The binder covered a patch of Sphingobium cellulose synthase where helices, strands and loops met, with a largely hydrophobic floor and exposed backbone and charged side chains around the rim. All structures and changes in binding described here were predicted, not measured.

The target sequence: MSEVMRRLMPDQSASGDPKGLALLVAMTAAEIWNTATPAQAHGFFLAVGRKLAAAEPMDDATDLTLLATRANKLWAALDWGHVIFCMEQEGIAIRHQGLPPALDGDVEGLWSEVISAVLEGAYDSWFRALGSGDTLVTRRVDFNGGALDLWHGR

The starting binder, 70 residues long and the first template: SDVKDMTDLEIVAILFNISEEKAEKLLDEDGEFDFDKFKNYLLVRGYLRYVAFEYAMENGDYDTAREIAQ

Here is the predicted structure of the unmutated complex.
Amino acid sequence: MSEVMRRLMPDQSASGDPKGLALLVAMTAAEIWNTATPAQAHGFFLAVGRKLAAAEPMDDATDLTLLATRANKLWAALDWGHVIFCMEQEGIAIRHQGLPPALDGDVEGLWSEVISAVLEGAYDSWFRALGSGDTLVTRRVDFNGGALDLWHGR
Amino acid sequence: SDVKDMTDLEIVAILFNISEEKAEKLLDEDGEFDFDKFKNYLLVRGYLRYVAFEYAMENGDYDTAREIAQ
């Protein structure tokens, strides 16, 4: 059982109000963006994504279908939509769809910056562990309508 | 072997961890890697290693290329 799934295991005494947790996340993001440069704030959530990937390793997923199946099991458990991978010349296209469109209490509209940076960090970490090491990059291609397009490659 | 002397057959066999017989099926008529033949096998680990290896070789970073081919 992965660390992410262990953290998500039901706890009968730990149920909380999702609105309160969403507000805490929104205010945390706002404070980070208010006190750091945009690049530092982005780097913070990239690191959150890398931490997520470390808790759910994918380095034994040797084919892209297995990788997508395992990633989508995680995303379904988080209610963060689903991913499709496409093999391309010089890399892999990543299309992540069905993300929550908003976060309760996010009056600054930072959710898209937060979740896209987290996903960027997670996919970057998984692909580096799968074989690209420090040689290839992950970048955002587009984010529109709850669909995030990323690239991992040269 | 030195990475500068490796054929595409040797590179694909090593990076995809497959026999040379299987690697030959991923090459074109000139013995070079054929992405169109490859893409249907979905071997993500081998492909990421191959892309990283080729980029390192193109940049003259032979130390990185050797590390990848281990």

The binder's fourth helix lay across this patch, with its third helix alongside. Each trial altered the template, meaning the best design up to that point.

The first trial was A56S, in the fourth helix, where the alanine only grazed target T135. Predicted binding rose. The serine touched T135 just as lightly, so the contacts did not explain the gain. A56S entered the template.

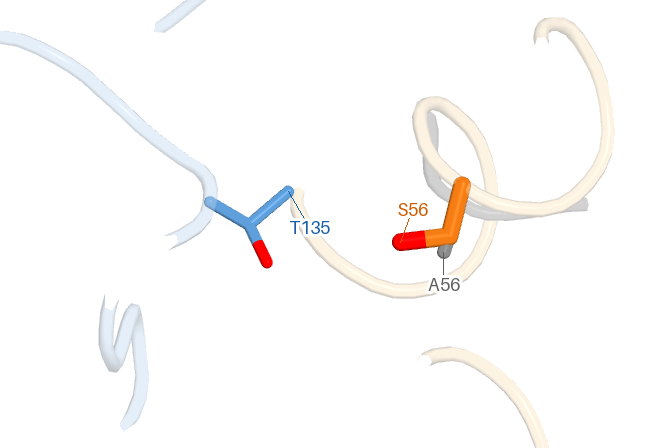
A56S beside target T135, with the old side chain gray, the new one orange and target residues blue. These views use one predicted model apiece and draw its polar contacts as dashes; the text follows the consensus of the predictions, so the two can differ.

R45V replaced a fourth-helix arginine that lay against target L130 and hydrogen-bonded to the backbone of D59 and L130. The mutant was expected to bind far less avidly than the template. Valine touched target T62 and L130 but made no hydrogen bonds, suggesting that the site needed arginine's reach and polar tip.

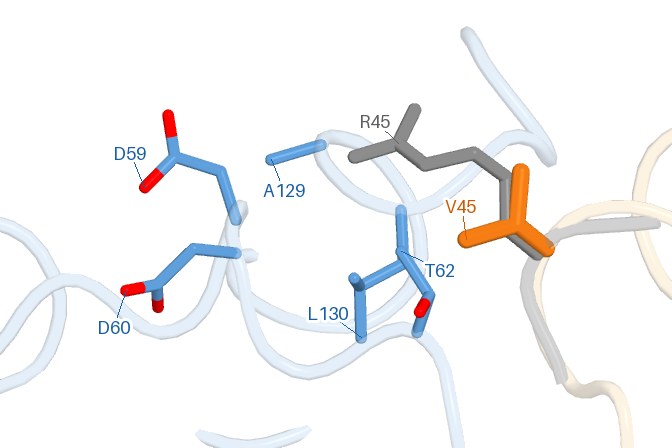
R45V with target D59, T62 and L130.

F35K, in the third helix, removed a ring resting on target M87, E88 and Q89. The prediction was that it weakened binding greatly. Lysine kept only Q89, and binder Y47 shifted its backbone hydrogen bond from target E90 to G91. A slender, charged chain probably could not cover this stretch as the ring had.

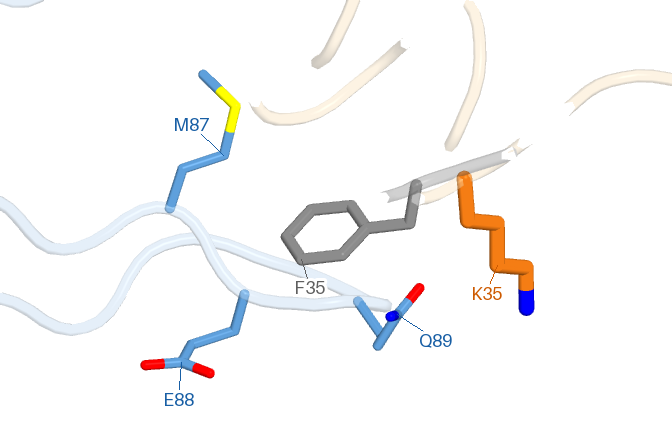
F35K with target M87, E88 and Q89.

L48F changed a fourth-helix leucine nestled among target I92, F127, L130, G131 and S132. Once it was introduced, the modelled interaction weakened sharply. The binder could no longer be placed reliably, perhaps because the hollow was too tight for a rigid ring.

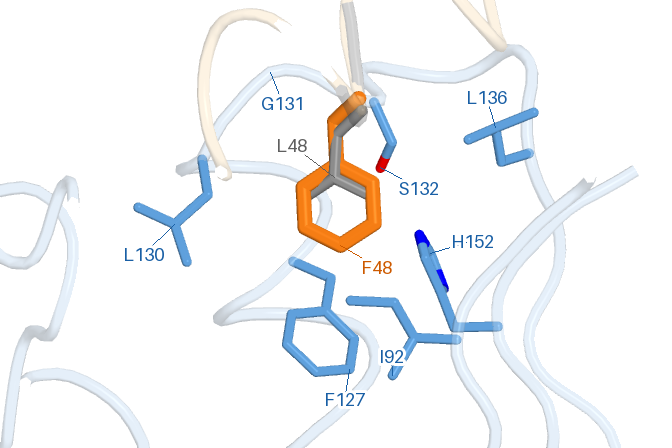
L48F among target I92, F127, L130, G131 and S132.

V44E/I68V came next. V44, in the fourth helix, sat against target T62, D63, L64 and F127, with a main-chain hydrogen bond to T62; I68, in the fifth, only brushed T135. In the model, the pair severely impaired recognition of the target. No dependable binding mode emerged. Burying a carboxylate beside L64, F127 and the acidic D63 seemed the likelier problem, but the substitutions were not tested separately.

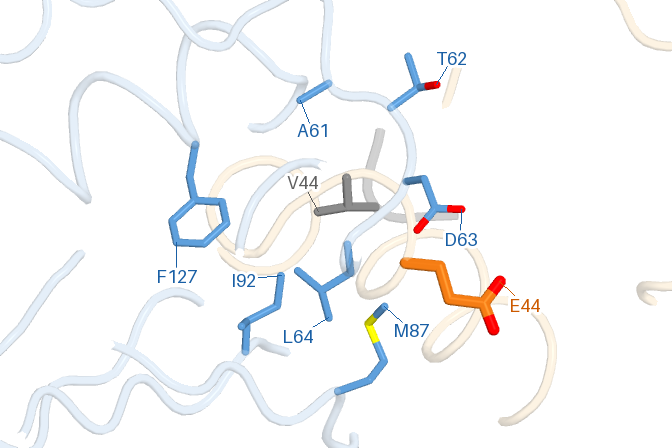
V44E, laid onto the earlier design's pose, with target T62, D63, L64 and F127.

L42Q altered the loop between the third and fourth helices, where the leucine leaned on target L64 and shared a main-chain hydrogen bond with it. The variant outperformed the template in predicted binding. That bond survived, although the packing against L64 and the bond from binder R45 to target D59 dropped away. A polar residue may have suited this edge better, but no new contact accounted for the gain. L42Q joined A56S in the template.

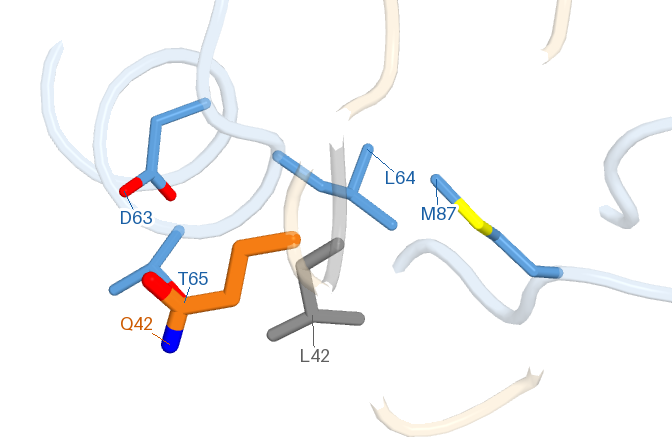
L42Q near target D63, L64 and T65.

F35Y added a hydroxyl to the ring lying over target M87, E88 and Q89. Computed binding dropped. Tyrosine kept that packing and even hydrogen-bonded to the backbone of M87 and E88. Those bonds may not have repaid the cost of stripping water from the hydroxyl.

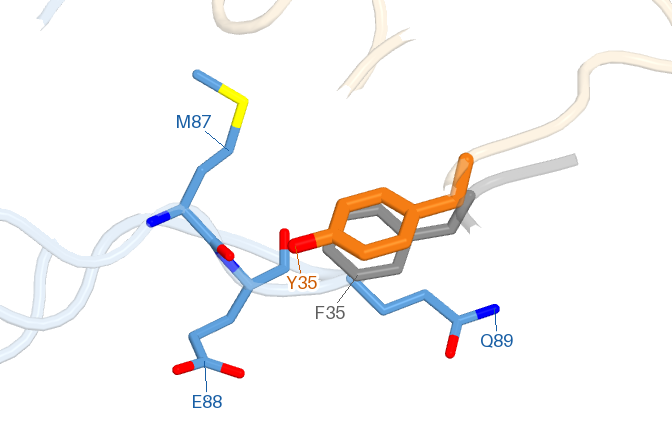
F35Y with target M87, E88 and Q89.

R45M returned to the arginine, which now touched target T62 and L130 and bonded to the L130 backbone. This mutant was predicted to bind much less avidly than the template. Methionine lay against L130, G131 and S132 without a hydrogen bond. Binder Y41 moved onto target A61 and T62, while binder Q42 lost its bond to L64. Taken with the valine result, this suggested that length alone was insufficient and the guanidinium group helped to seat the binder.

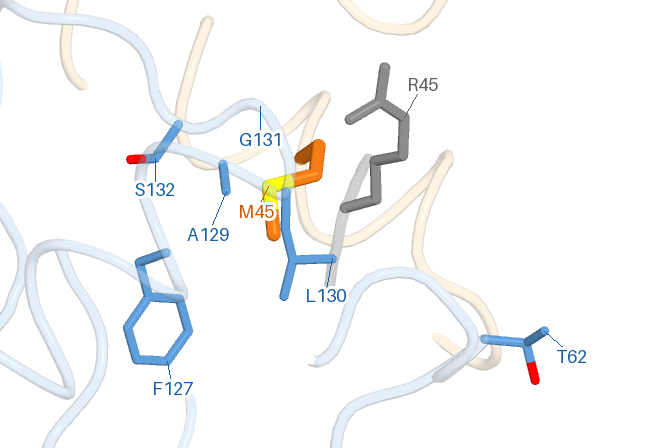
R45M with target T62, L130, G131 and S132.

V51P replaced a valine in the middle of the fourth helix that contacted target E90, L136 and R154. The expectation from the model was much weaker binding. Proline retained only R154, and binder Y47 lost its bond to the E90 backbone. Lacking an amide hydrogen, proline probably distorted the main binding helix as well as filling the site poorly.

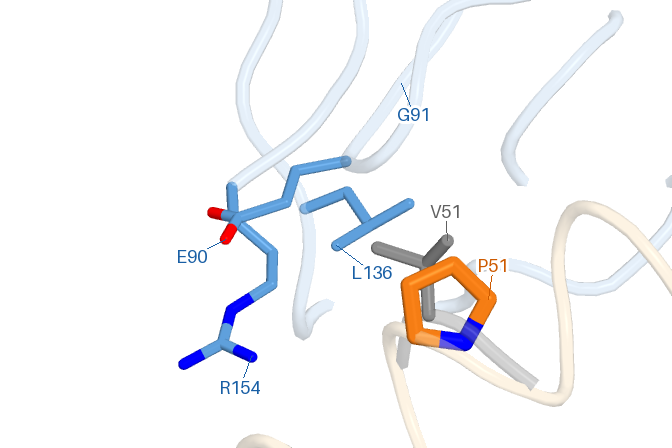
V51P with target E90, L136 and R154.

F38Y/Y41F swapped two aromatics in the third helix: F38 rested on target M87, whereas Y41 had no lasting contact. With both in place, the predicted interaction weakened. Y38 still touched M87, F41 stayed off the target, and binder R45 regained its bond to D59. The contacts did not explain the decline, and neither substitution could be singled out.

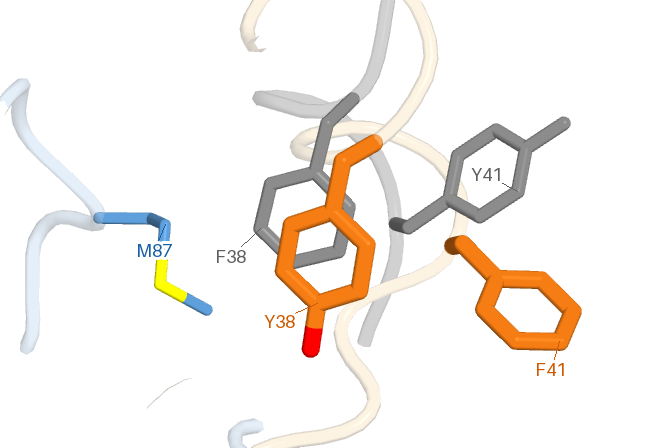
F38Y/Y41F with target M87.

A52E enlarged a fourth-helix alanine tucked against target T135 and L136. According to the model, it impaired recognition. Glutamate hydrogen-bonded to T135 and to the backbone of target G133, D134 and T135, but binder R45 lost its bond to L130, regaining D59, and binder L48 left G131. The larger, charged side chain probably nudged the helix out of its preferred seat.

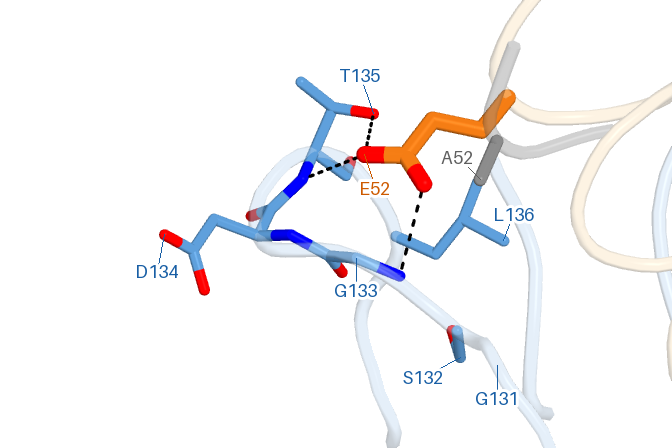
A52E with target G133, D134, T135 and L136.

R49A shortened a fourth-helix arginine that lay over target G131. The variant underperformed the template in computed binding. Alanine scarcely reached G131, and binder R45 traded its L130 hydrogen bond for one to D59. A longer side chain seemed necessary to cover the glycine.

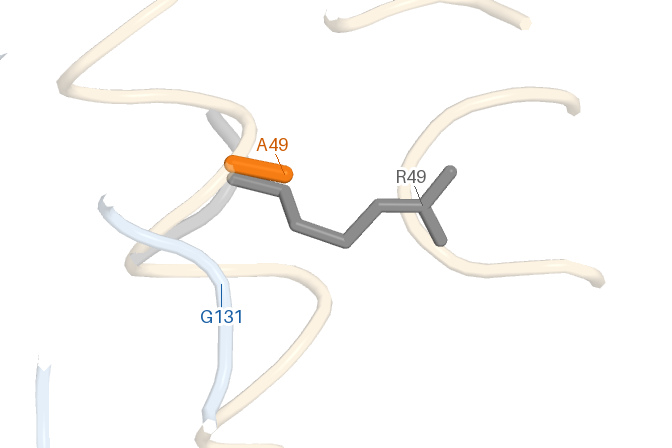
R49A beside target G131.

R49M put methionine in place of the same arginine over G131. Predicted binding held about steady. Methionine preserved the contact, and binder R45 kept its L130 bond, so length appeared to matter more than charge at position 49. With no clear gain, the template kept arginine.

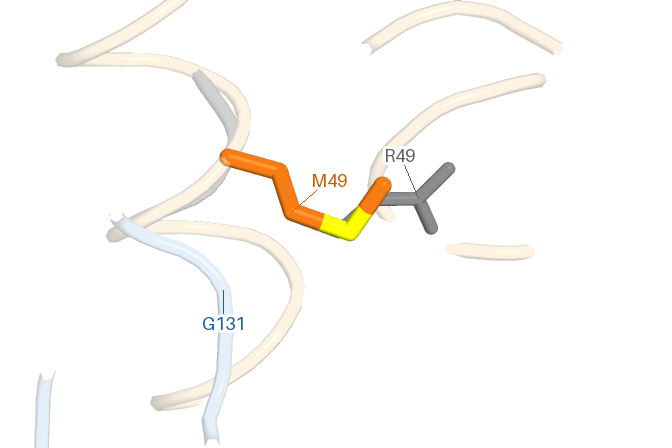
R49M beside target G131.

I68P changed the fifth-helix isoleucine that just reached target T135. The mutant was expected to bind far less avidly than the template. Proline had no persistent contact with the target, but losing so light a touch hardly explained the drop. More likely it disturbed the helix or the binder's own packing.

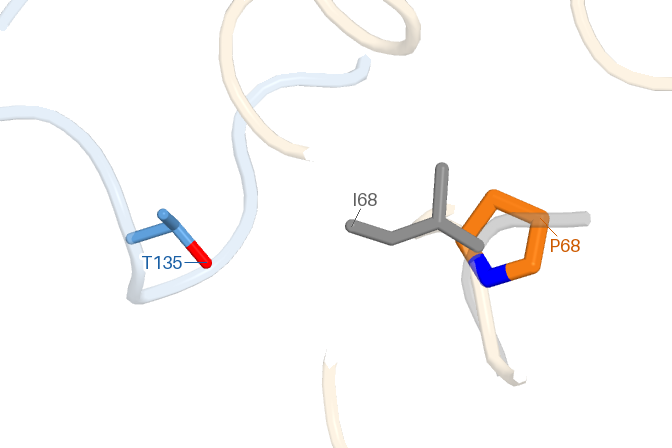
I68P near target T135.

F35W enlarged the ring on target M87, E88 and Q89. The prediction left binding essentially unchanged. Tryptophan covered the same residues, suggesting room for a broader aromatic face but no reward for it. Phenylalanine stayed in the template.

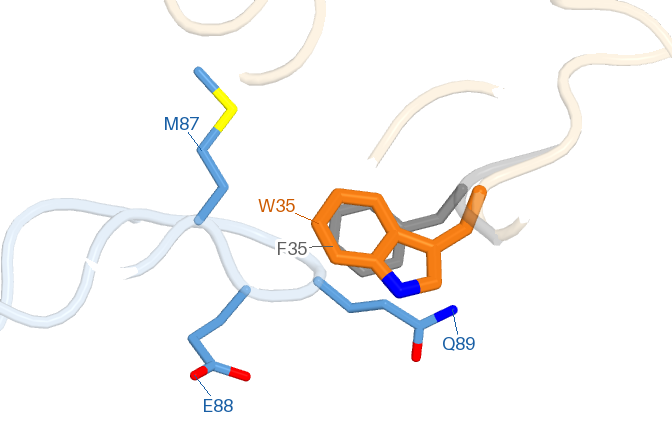
F35W with target M87, E88 and Q89.

F33L/V51I combined a loop position that made no regular target contact with the valine facing target E90, L136 and R154. Once the pair was introduced, the modelled interaction strengthened. L33 stayed off the target and I51 kept the valine's partners. Binder V44 gained contact with F127 and binder R45 a main-chain bond to T62, while binder Y47, L48 and A52 lost touch with G91, I92 and L136, respectively. Isoleucine may have filled its site better, or L33 may have adjusted the fold; the trial could not distinguish these. Both entered the template.

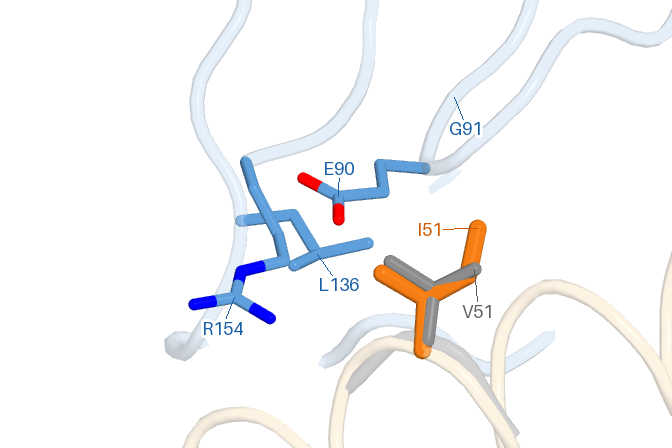
V51I with target E90, L136 and R154.

F35L exchanged the phenylalanine over target M87, E88 and Q89 for an aliphatic side chain. In the model, recognition suffered badly. Leucine missed Q89, and binder R45 lost its main-chain bond to T62, although binder L48 picked up I92 and L130. Hydrophobicity alone seemed insufficient: across the substitutions at position 35, aromatic rings fared best, probably because they spanned the whole stretch.

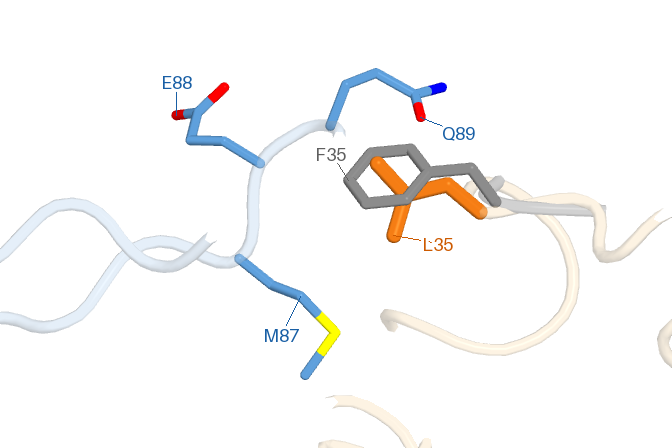
F35L with target M87, E88 and Q89.

The best design was therefore F33L/L42Q/V51I/A56S, with a confidently modelled interface and far better predicted binding than the start.

Its sequence: SDVKDMTDLEIVAILFNISEEKAEKLLDEDGELDFDKFKNYQLVRGYLRYIAFEYSMENGDYDTAREIAQ

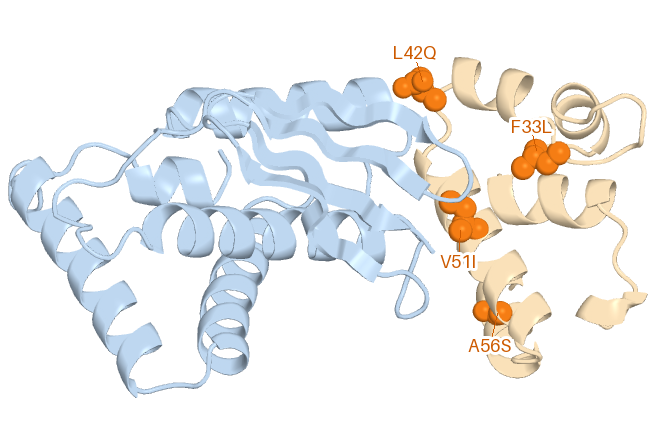
The final complex, with the target pale blue, the binder pale orange and the side chains that differ from the start as orange spheres.

For this target, the predictions favored an unbroken fourth helix presenting compact nonpolar side chains: V44 against target L64 and F127, L48 by F127 and G131, isoleucine or valine at 51 against L136, and a small A52 by T135. They favored arginine at 45 to bond with the L130 backbone, a long side chain at 49 over G131, and phenylalanine or tryptophan at 35 across M87 to Q89. Glutamine at 42 and serine at 56 were preferred, for reasons the contacts left open. Binder Y47, bonding to the target's E88 and E90 backbone, Y55 against T135 and R154, and E58, salt-bridged to R154, also belonged to the interface but were never varied.

The predictions disfavored proline at helical positions 51 and 68, a bulky ring at 48, nonpolar replacements at 45, lysine or leucine at 35 and, less certainly, an acid at 44. Nor did they reward added hydrogen bonds for their own sake: tyrosine at 35 and glutamate at 52 both made new ones, and both lowered predicted binding.